User: The target is a Xanthomonadaceae protein containing a translation elongation factor EFTu/EF1A C-terminal domain.

Target sequence: MNPDVAIEVRFKTPDEGGRTKSIKAQTYSCPMLIDEEGYDCRLLLKGDEILLGERYVIDVKFMNADLVLPKLFVDKAISLWEGKIIATGRILRIYS

Starting nanobody, numbered sequentially: QVQLQESGGGLVQAGGSLRLSCAVSGSDLSTLRMGWYRQAPGKQREFVASIFSDGVIYYRDSVKGRFTISRDNAKNTVYLQMNSLKPEDTAVYYCNALKYVGTTVKRAYEYWGQGTQVTVSS

In silico complex, binder last:
């Protein structure tokens, strides 16, 4: 699966109102909030673990990349959403 | 620990040029994603340019065609050549480094310099 962007992102801790468990999966699907609007995406984790409170660089694939990519630029702020904001970060790299 | 030291700022007339340097110590430049950010008084720090370890470069739209980021791995130094300067470019310019640890999901460590003032008079 070819990513559309890389993000630099930190998942909120439980004390900050985030998830209660870390994430370990091949992919993790959630909306990304861009300008307060949600766009379905997949984080490409390849079985690695994301610890809450730590900063990571993660490759992301959008379900509707043609709709989303024109809205993005490097360093643009983004959030990840799972019924509430669970992570915050920025666009680090946009793949062609 | 990565340390970053900027130099080359100063006062310049609109339309002029400056070249900023960022000397990197504590890590091999060839393994880092390097960037330049700027902050004008009363404004948030904003992205200017970046260069990835694989050579891919990004610019803020407002500086594209006027600014050029480059690196010299032998001197462990990153540069920002700024041409056709405008009063709107007046800011403190910061060098930034991201160091990645890992292979698939990478822990990110971020480092900043102290900044160098660029002032463009009209």
């Amino acid at each position: 699966m070819n990513p559309d962007v890389a993000i630099e992102v930190r998942f909120k801790t439980p004390d900050e109102g985030g998830r209660t468990k870390s994430i370990k999966a091949q992919t993790y699907s959630c909306p990304m909030l861009i300008d307060e609007e949600g766009y379905d995406c997949r984080l490409l984790l390849k079985g690695d673990e994301i610890l809450l409170g730590e900063r990571y660089v993660i490759d992301v694939k959008f379900m509707n990349a043609d709709l989303v990519l024109p809205k993005l630029f490097v360093d643009k702020a983004i959030s990840l959403w799972e019924g509430k904001i669970i992570a915050t970060g920025r666009i680090l790299r946009i793949y062609s | 620990q990565v340390q970053l030291q900027e130099s080359g700022g100063g006062l310049v007339q609109a339309g002029g040029s400056l070249r900023l340097s960022c000397a990197v110590s504590g890590s091999d430049l060839s393994t880092l994603r390097m960037g330049w950010y700027r902050q004008a008084p009363g404004k948030q720090r904003e992205f200017v340019a970046s260069i990835f370890s694989d050579g891919v470069i990004y610019y803020r739209d407002s500086v594209k065609g006027r600014f050029t980021i480059s690196r010299d791995n032998a001197k462990n130094t990153v540069y920002l050549q700024m041409n056709s300067l405008k009063p709107e470019d007046t800011a403190v310019y910061y060098c930034n480094a991201l160091k990645y640890v890992g292979t698939t999901v990478k822990r990110a460590y971020e480092y900043w310099g102290q900044g160098t003032q660029v002032t463009v008079s009209s």

All structures and outcomes here are computed predictions, not laboratory measurements.

What happens with R33S and Y58W in the nanobody? R33 in CDR1 sits near the target's like-charged R90. Y58 in CDR2 rests against target V74 and R93 and hydrogen-bonds to the I94 backbone.

Reply: This variant ranks far worse than the start. It has no reliable predicted pose, so contacts cannot explain why.

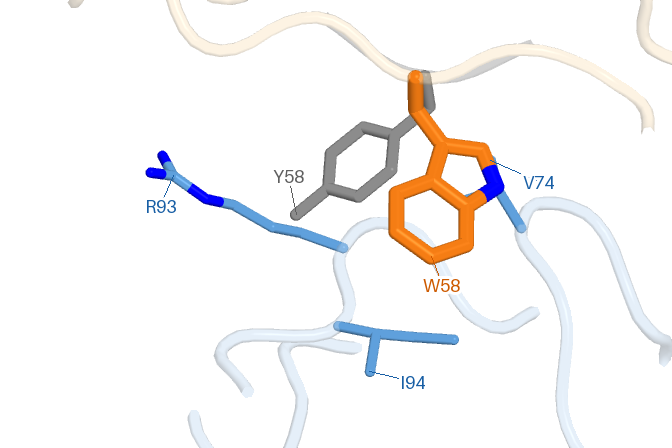
Y58W near target V74, R93 and I94, with the old side chain gray, the new one orange and target residues blue. The close-ups each come from a single predicted structure, whose polar contacts are dashed; the discussion ignores those that don't recur across predictions.

User: What about V56I and T104Y? V56 in CDR2 touches target R93, and T104 in CDR3 touches target K46.

Reply: The pair ranks far better and becomes the best design so far. I56 still touches R93, while Y104 spreads across target L45, K46 and D48 and makes a backbone hydrogen bond to D48. The ring's broader coverage probably helps, though I56 may contribute.

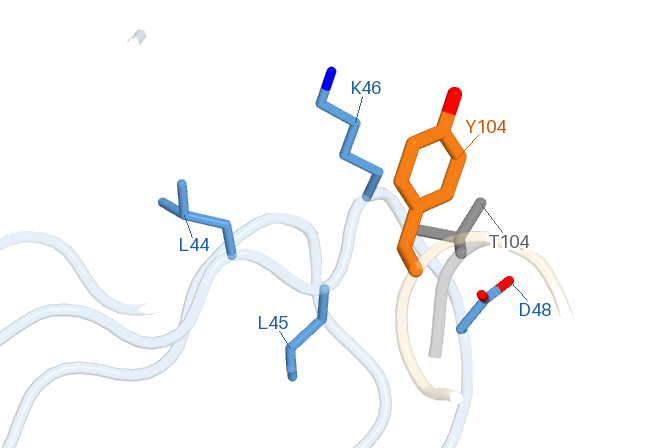
T104Y beside target L44, L45, K46 and D48.

User: And Y58K with Y100W? Y58 contacts target V74, R93 and I94, and Y100 in CDR3 lies against target V57.

Reply: That ranks far worse. W100 adds target L92, but K58 keeps only V74. Losing tyrosine's packing and hydrogen bond may outweigh the added contact.

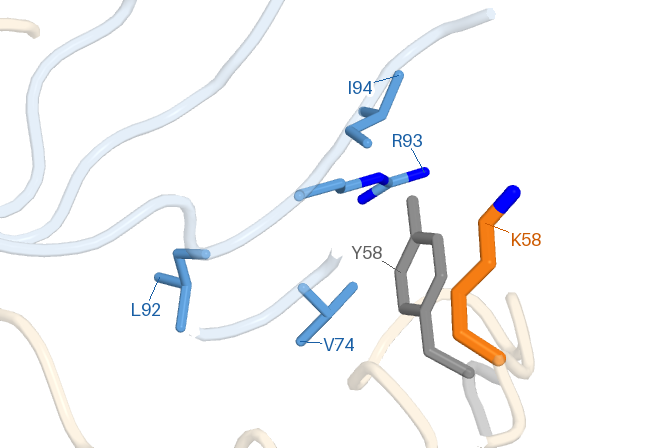
Y58K with target V74, L92, R93 and I94.

User: How do D54A, L98Y, Y100N and K106P fare? D54 in CDR2 forms a salt bridge with target R93. In CDR3, L98 touches target L92, Y100 touches V57, and K106 pairs backbone to backbone with V57.

Reply: They rank far worse, and the complex cannot be placed with confidence. Alanine cannot form a salt bridge and proline lacks a backbone NH to donate, but the cause is unresolved.

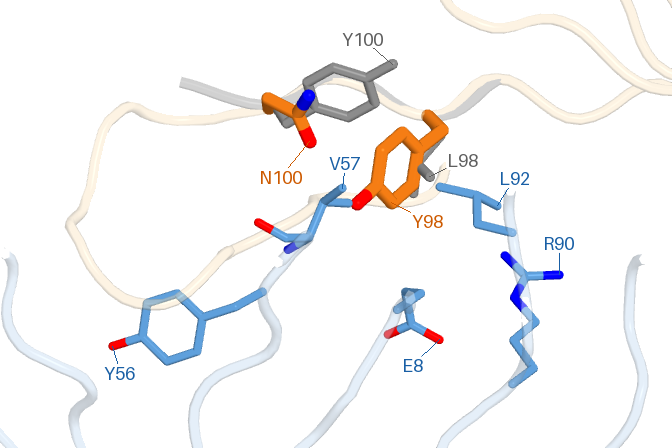
L98Y and Y100N, laid onto the earlier design's pose, near target E8, Y56, V57, R90 and L92.

User: What of D28T and T31I in CDR1, where neither old residue steadily touches the target?

Reply: This variant ranks better, so both substitutions join I56 and Y104 in the best design so far. The new residues make no steady target contact either, leaving the gain unexplained.

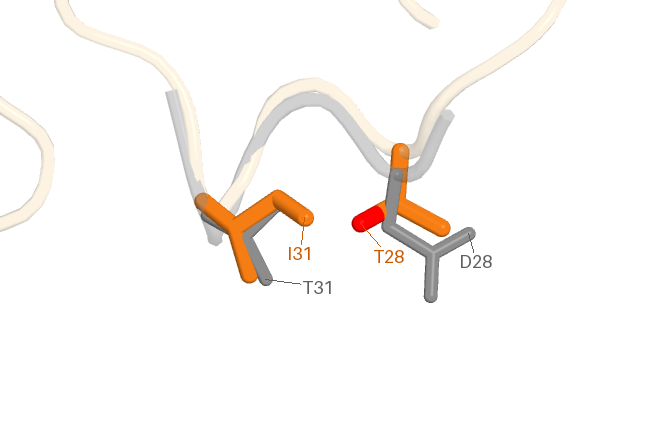
D28T and T31I, with no target residue close enough to draw.

User: Suppose we take L98Y and Y104T. L98 touches target L92, and Y104 covers target L45, K46 and D48.

Reply: The result ranks far worse. Y98 keeps L92 and reaches target E8, but T104 holds only K46. Binder T103 also loses its hydrogen bond to D48, and binder R107 its salt bridge to target E54. The ring at 104 may help seat the whole loop, although Y98 could share the blame.

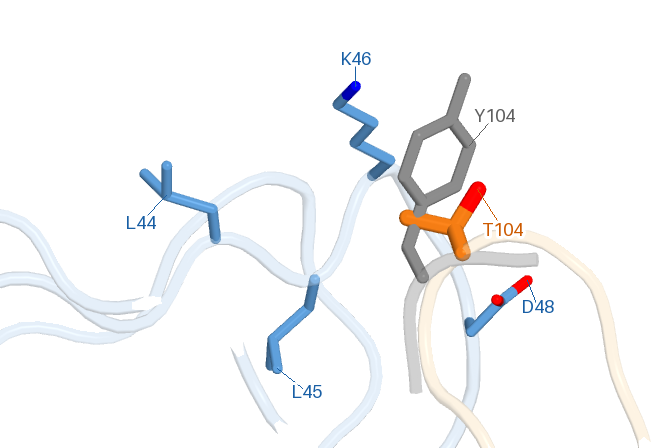
Y104T near target L44, L45, K46 and D48.

User: And Y104F with A108L? Y104 lies over target L45, K46 and D48. A108 in CDR3 touches target R55 and Y56 and pairs with the R55 backbone.

Reply: This one ranks worse. F104 loses L45, L108 additionally reaches target E8 and V57, and the binder's framework Y37 loses its hydrogen bond to target D75. Extra bulk at 108 may shift the fit, but the missing hydroxyl at 104 could also matter.

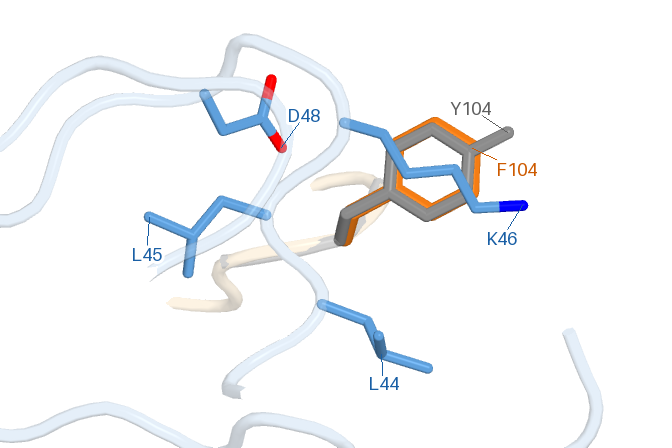
Y104F against target L44, L45, K46 and D48.

User: What about R33I and A108Q? R33 is near target R90, and A108 sits on target R55 and Y56.

Reply: Together they rank far worse. I33 only grazes target L92. Q108 hydrogen-bonds to target E8 but gives up packing on R55 and Y56, and binder E110 ends up near the like-charged E8. Y37 again loses its bond to D75, suggesting that larger residues at 108 disturb the fit.

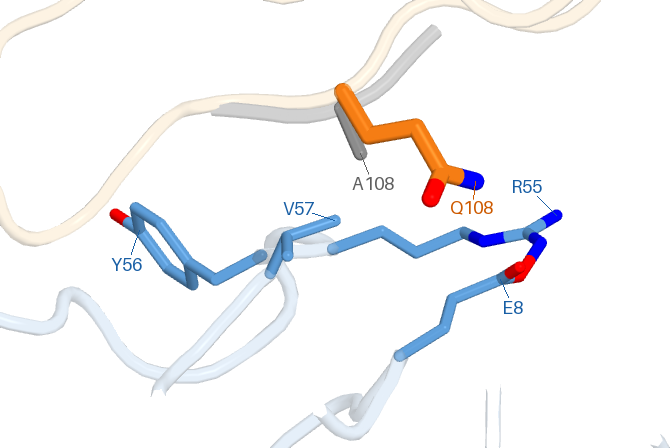
A108Q among target E8, R55, Y56 and V57.

User: How about F52Y and Y58Q? F52 in CDR2 rests on target L92 and R93, while Y58 contacts V74, R93 and I94.

Reply: The variant ranks far worse. Y52 trades packing on L92 for a hydrogen bond to its backbone. Q58 preserves the I94 bond but leaves R93. Hydrogen bonds apparently do not make up for lost ring packing here.

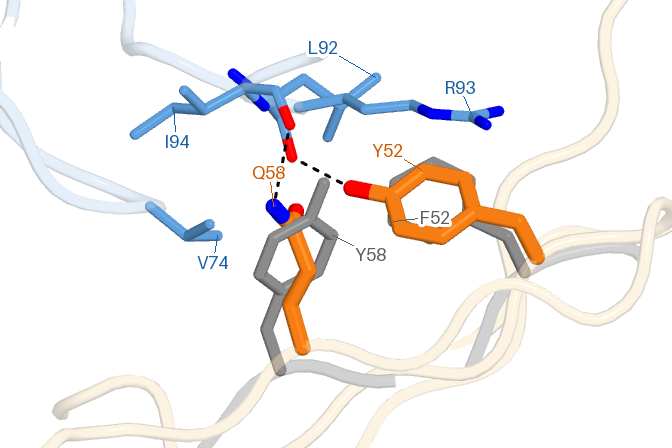
Y58Q and F52Y with target V74, L92, R93 and I94.

User: What do L98I, T103S, Y104V and R107T do? On the target, L98 touches L92, T103 hydrogen-bonds to D48, and Y104 covers L45, K46 and D48. R107 lies on Y56 and forms a salt bridge with E54.

Reply: They rank far worse. S103 and V104 keep hydrogen bonds to D48, but V104 no longer packs against it, I98 and T107 only skim the target, and the salt bridge disappears. Thinner packing along CDR3 is a plausible cause.

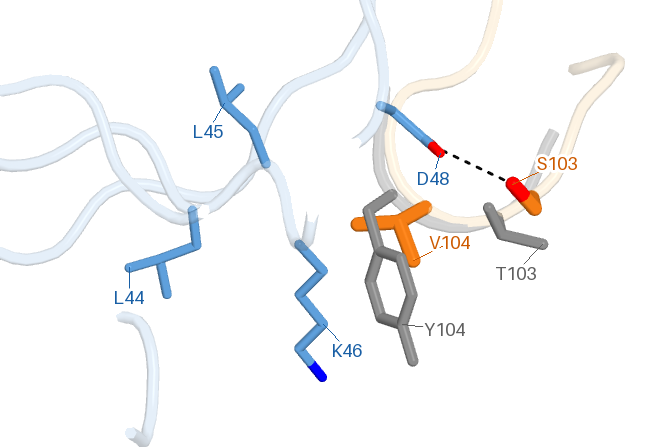
Y104V and T103S beside target L44, L45, K46 and D48.

User: And I56E, Y58M, Y104I and R107M? On the target, I56 touches R93, Y58 contacts V74, R93 and I94, Y104 spans L45, K46 and D48, and R107 meets E54 and Y56.

Reply: This combination ranks far worse, even though E56 gains a salt bridge to R93. M58 and I104 lose their predecessors' hydrogen bonds, and M107 keeps the packing without the charge pairing. Removing both tyrosines may cost more than the new bridge offers.

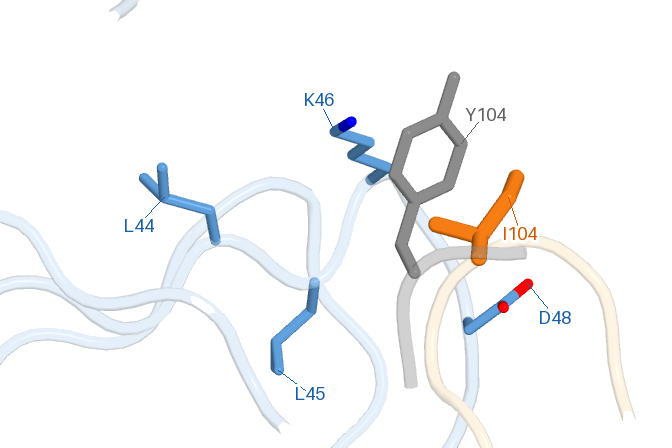
Y104I near target L44, L45, K46 and D48.

User: What happens with F52I and D54Y? F52 rests on target L92 and R93, and D54 pairs with R93's charge.

Reply: The pair ranks far worse. I52 keeps only R93, Y54 has no steady contact, and binder I56 slips off R93. CDR2 seems to hold this arginine through charge and packing together.

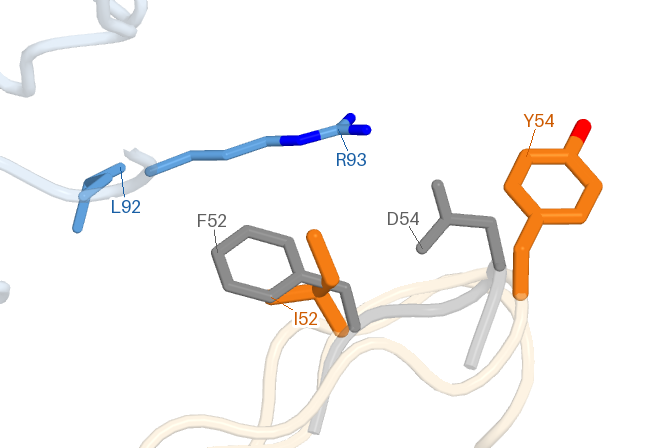
F52I and D54Y by target L92 and R93.

User: And D54R with K106V? D54 bridges to target R93, while K106 packs against target V57 and pairs with its backbone.

Reply: That ranks far worse. R54 makes no steady contact, plausibly repelled by R93, and I56 again lets go. V106 keeps the backbone pairing without the packing, and binder T103 and Y104 lose their bonds to target D48, so either loop could be responsible.

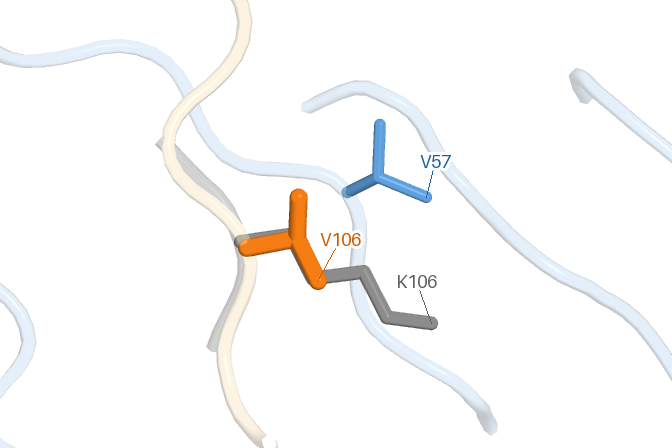
K106V beside target V57.

User: What about S30G, Y100V, V101K and R107K? S30 in CDR1 and V101 in CDR3 have no steady target contact. Y100 touches target V57, and R107 meets target E54 and Y56.

Reply: This variant ranks better, and all four carry into the best design so far. V100 still touches V57, K107 keeps the E54 salt bridge and Y56 packing, and G30 and K101 make no steady contact. Such similar contacts do not account for the improvement.

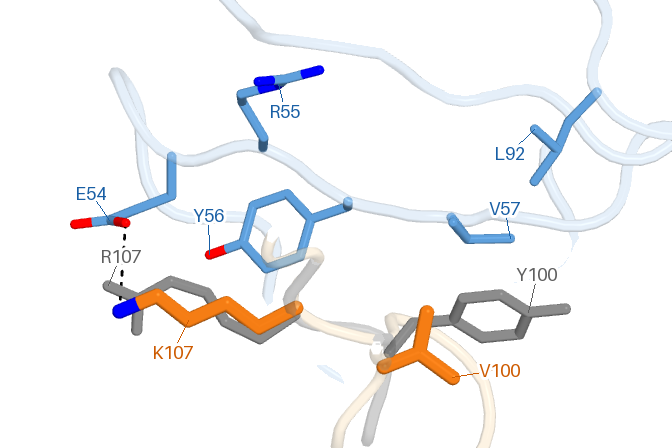
R107K and Y100V with target E54, R55, Y56, V57 and L92.

User: How do Y104H and K107L compare? Y104 covers target L45, K46 and D48, and K107 bridges to target E54 and touches Y56.

Reply: They rank about the same, so neither is kept. H104 loses L45 but retains K46 and D48, including the hydrogen bond. L107 packs against E54 and Y56, while binder L32 and R33 pick up target V57 and L92. The salt bridge looks dispensable here, perhaps offset by that packing.

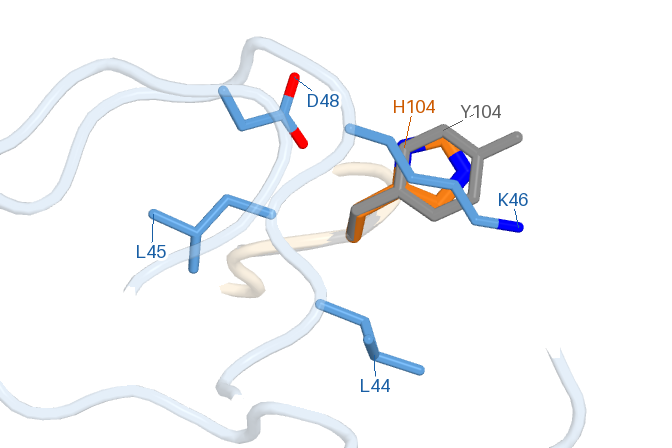
Y104H against target L44, L45, K46 and D48.

User: And F52P, D54S, Y58E and Y104W? F52, D54 and Y58 surround target R93, with F52 also on L92 and Y58 on V74 and I94. Y104 lies over target L45, K46 and D48.

Reply: The set ranks far worse. W104 preserves tyrosine's contacts, but P52 and S54 lose steady contact, E58 keeps only V74, and I56 leaves R93. The loss of CDR2's hold is the likelier cause.

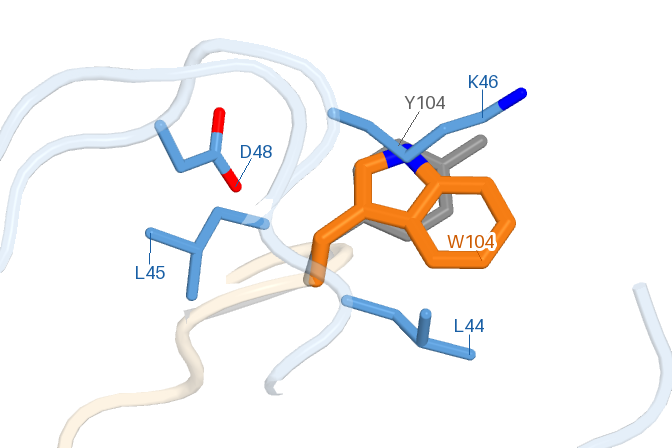
Y104W over target L44, L45, K46 and D48.

User: Which design comes out best overall?

Reply: The one carrying D28T, S30G, T31I, V56I, Y100V, V101K, T104Y and R107K. It ranks far better than the start, with a confidently predicted interface.

Final sequence: QVQLQESGGGLVQAGGSLRLSCAVSGSTLGILRMGWYRQAPGKQREFVASIFSDGIIYYRDSVKGRFTISRDNAKNTVYLQMNSLKPEDTAVYYCNALKVKGTYVKKAYEYWGQGTQVTVSS

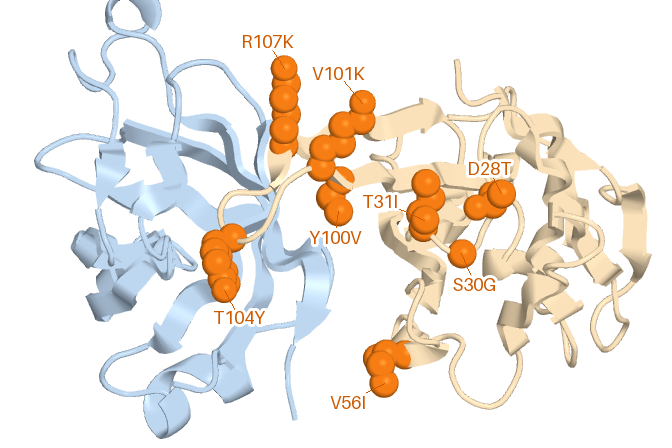
The final complex, with the target pale blue, the binder pale orange and side chains that differ from the start as orange spheres.

User: What does this target want from a binder?

Reply: Substitutions came in groups, so individual preferences are inferences. The predictions favor surrounding target R93 with aromatic F52 and Y58, acidic D54 and aliphatic I56. Nearby, framework F47 covers target V74 and D75, and Y37 hydrogen-bonds to D75 and R90.

In CDR3, they favor backbone bonds from binder 104 and 105 to target D48, from 106 to V57 and from 108 to R55. Position 104 suits a ring, tyrosine or possibly histidine. Nonpolar L98, V100 and V105 supply packing, and E110 pairs with target R55 and R90. Position 107 accepts a positive charge or, in one variant, leucine.

The predictions discourage replacing binder F52, D54 or Y58, putting threonine, valine or isoleucine at 104, and enlarging A108. Every variant altering R33 or L98 also ranks far worse, so both are best left in place.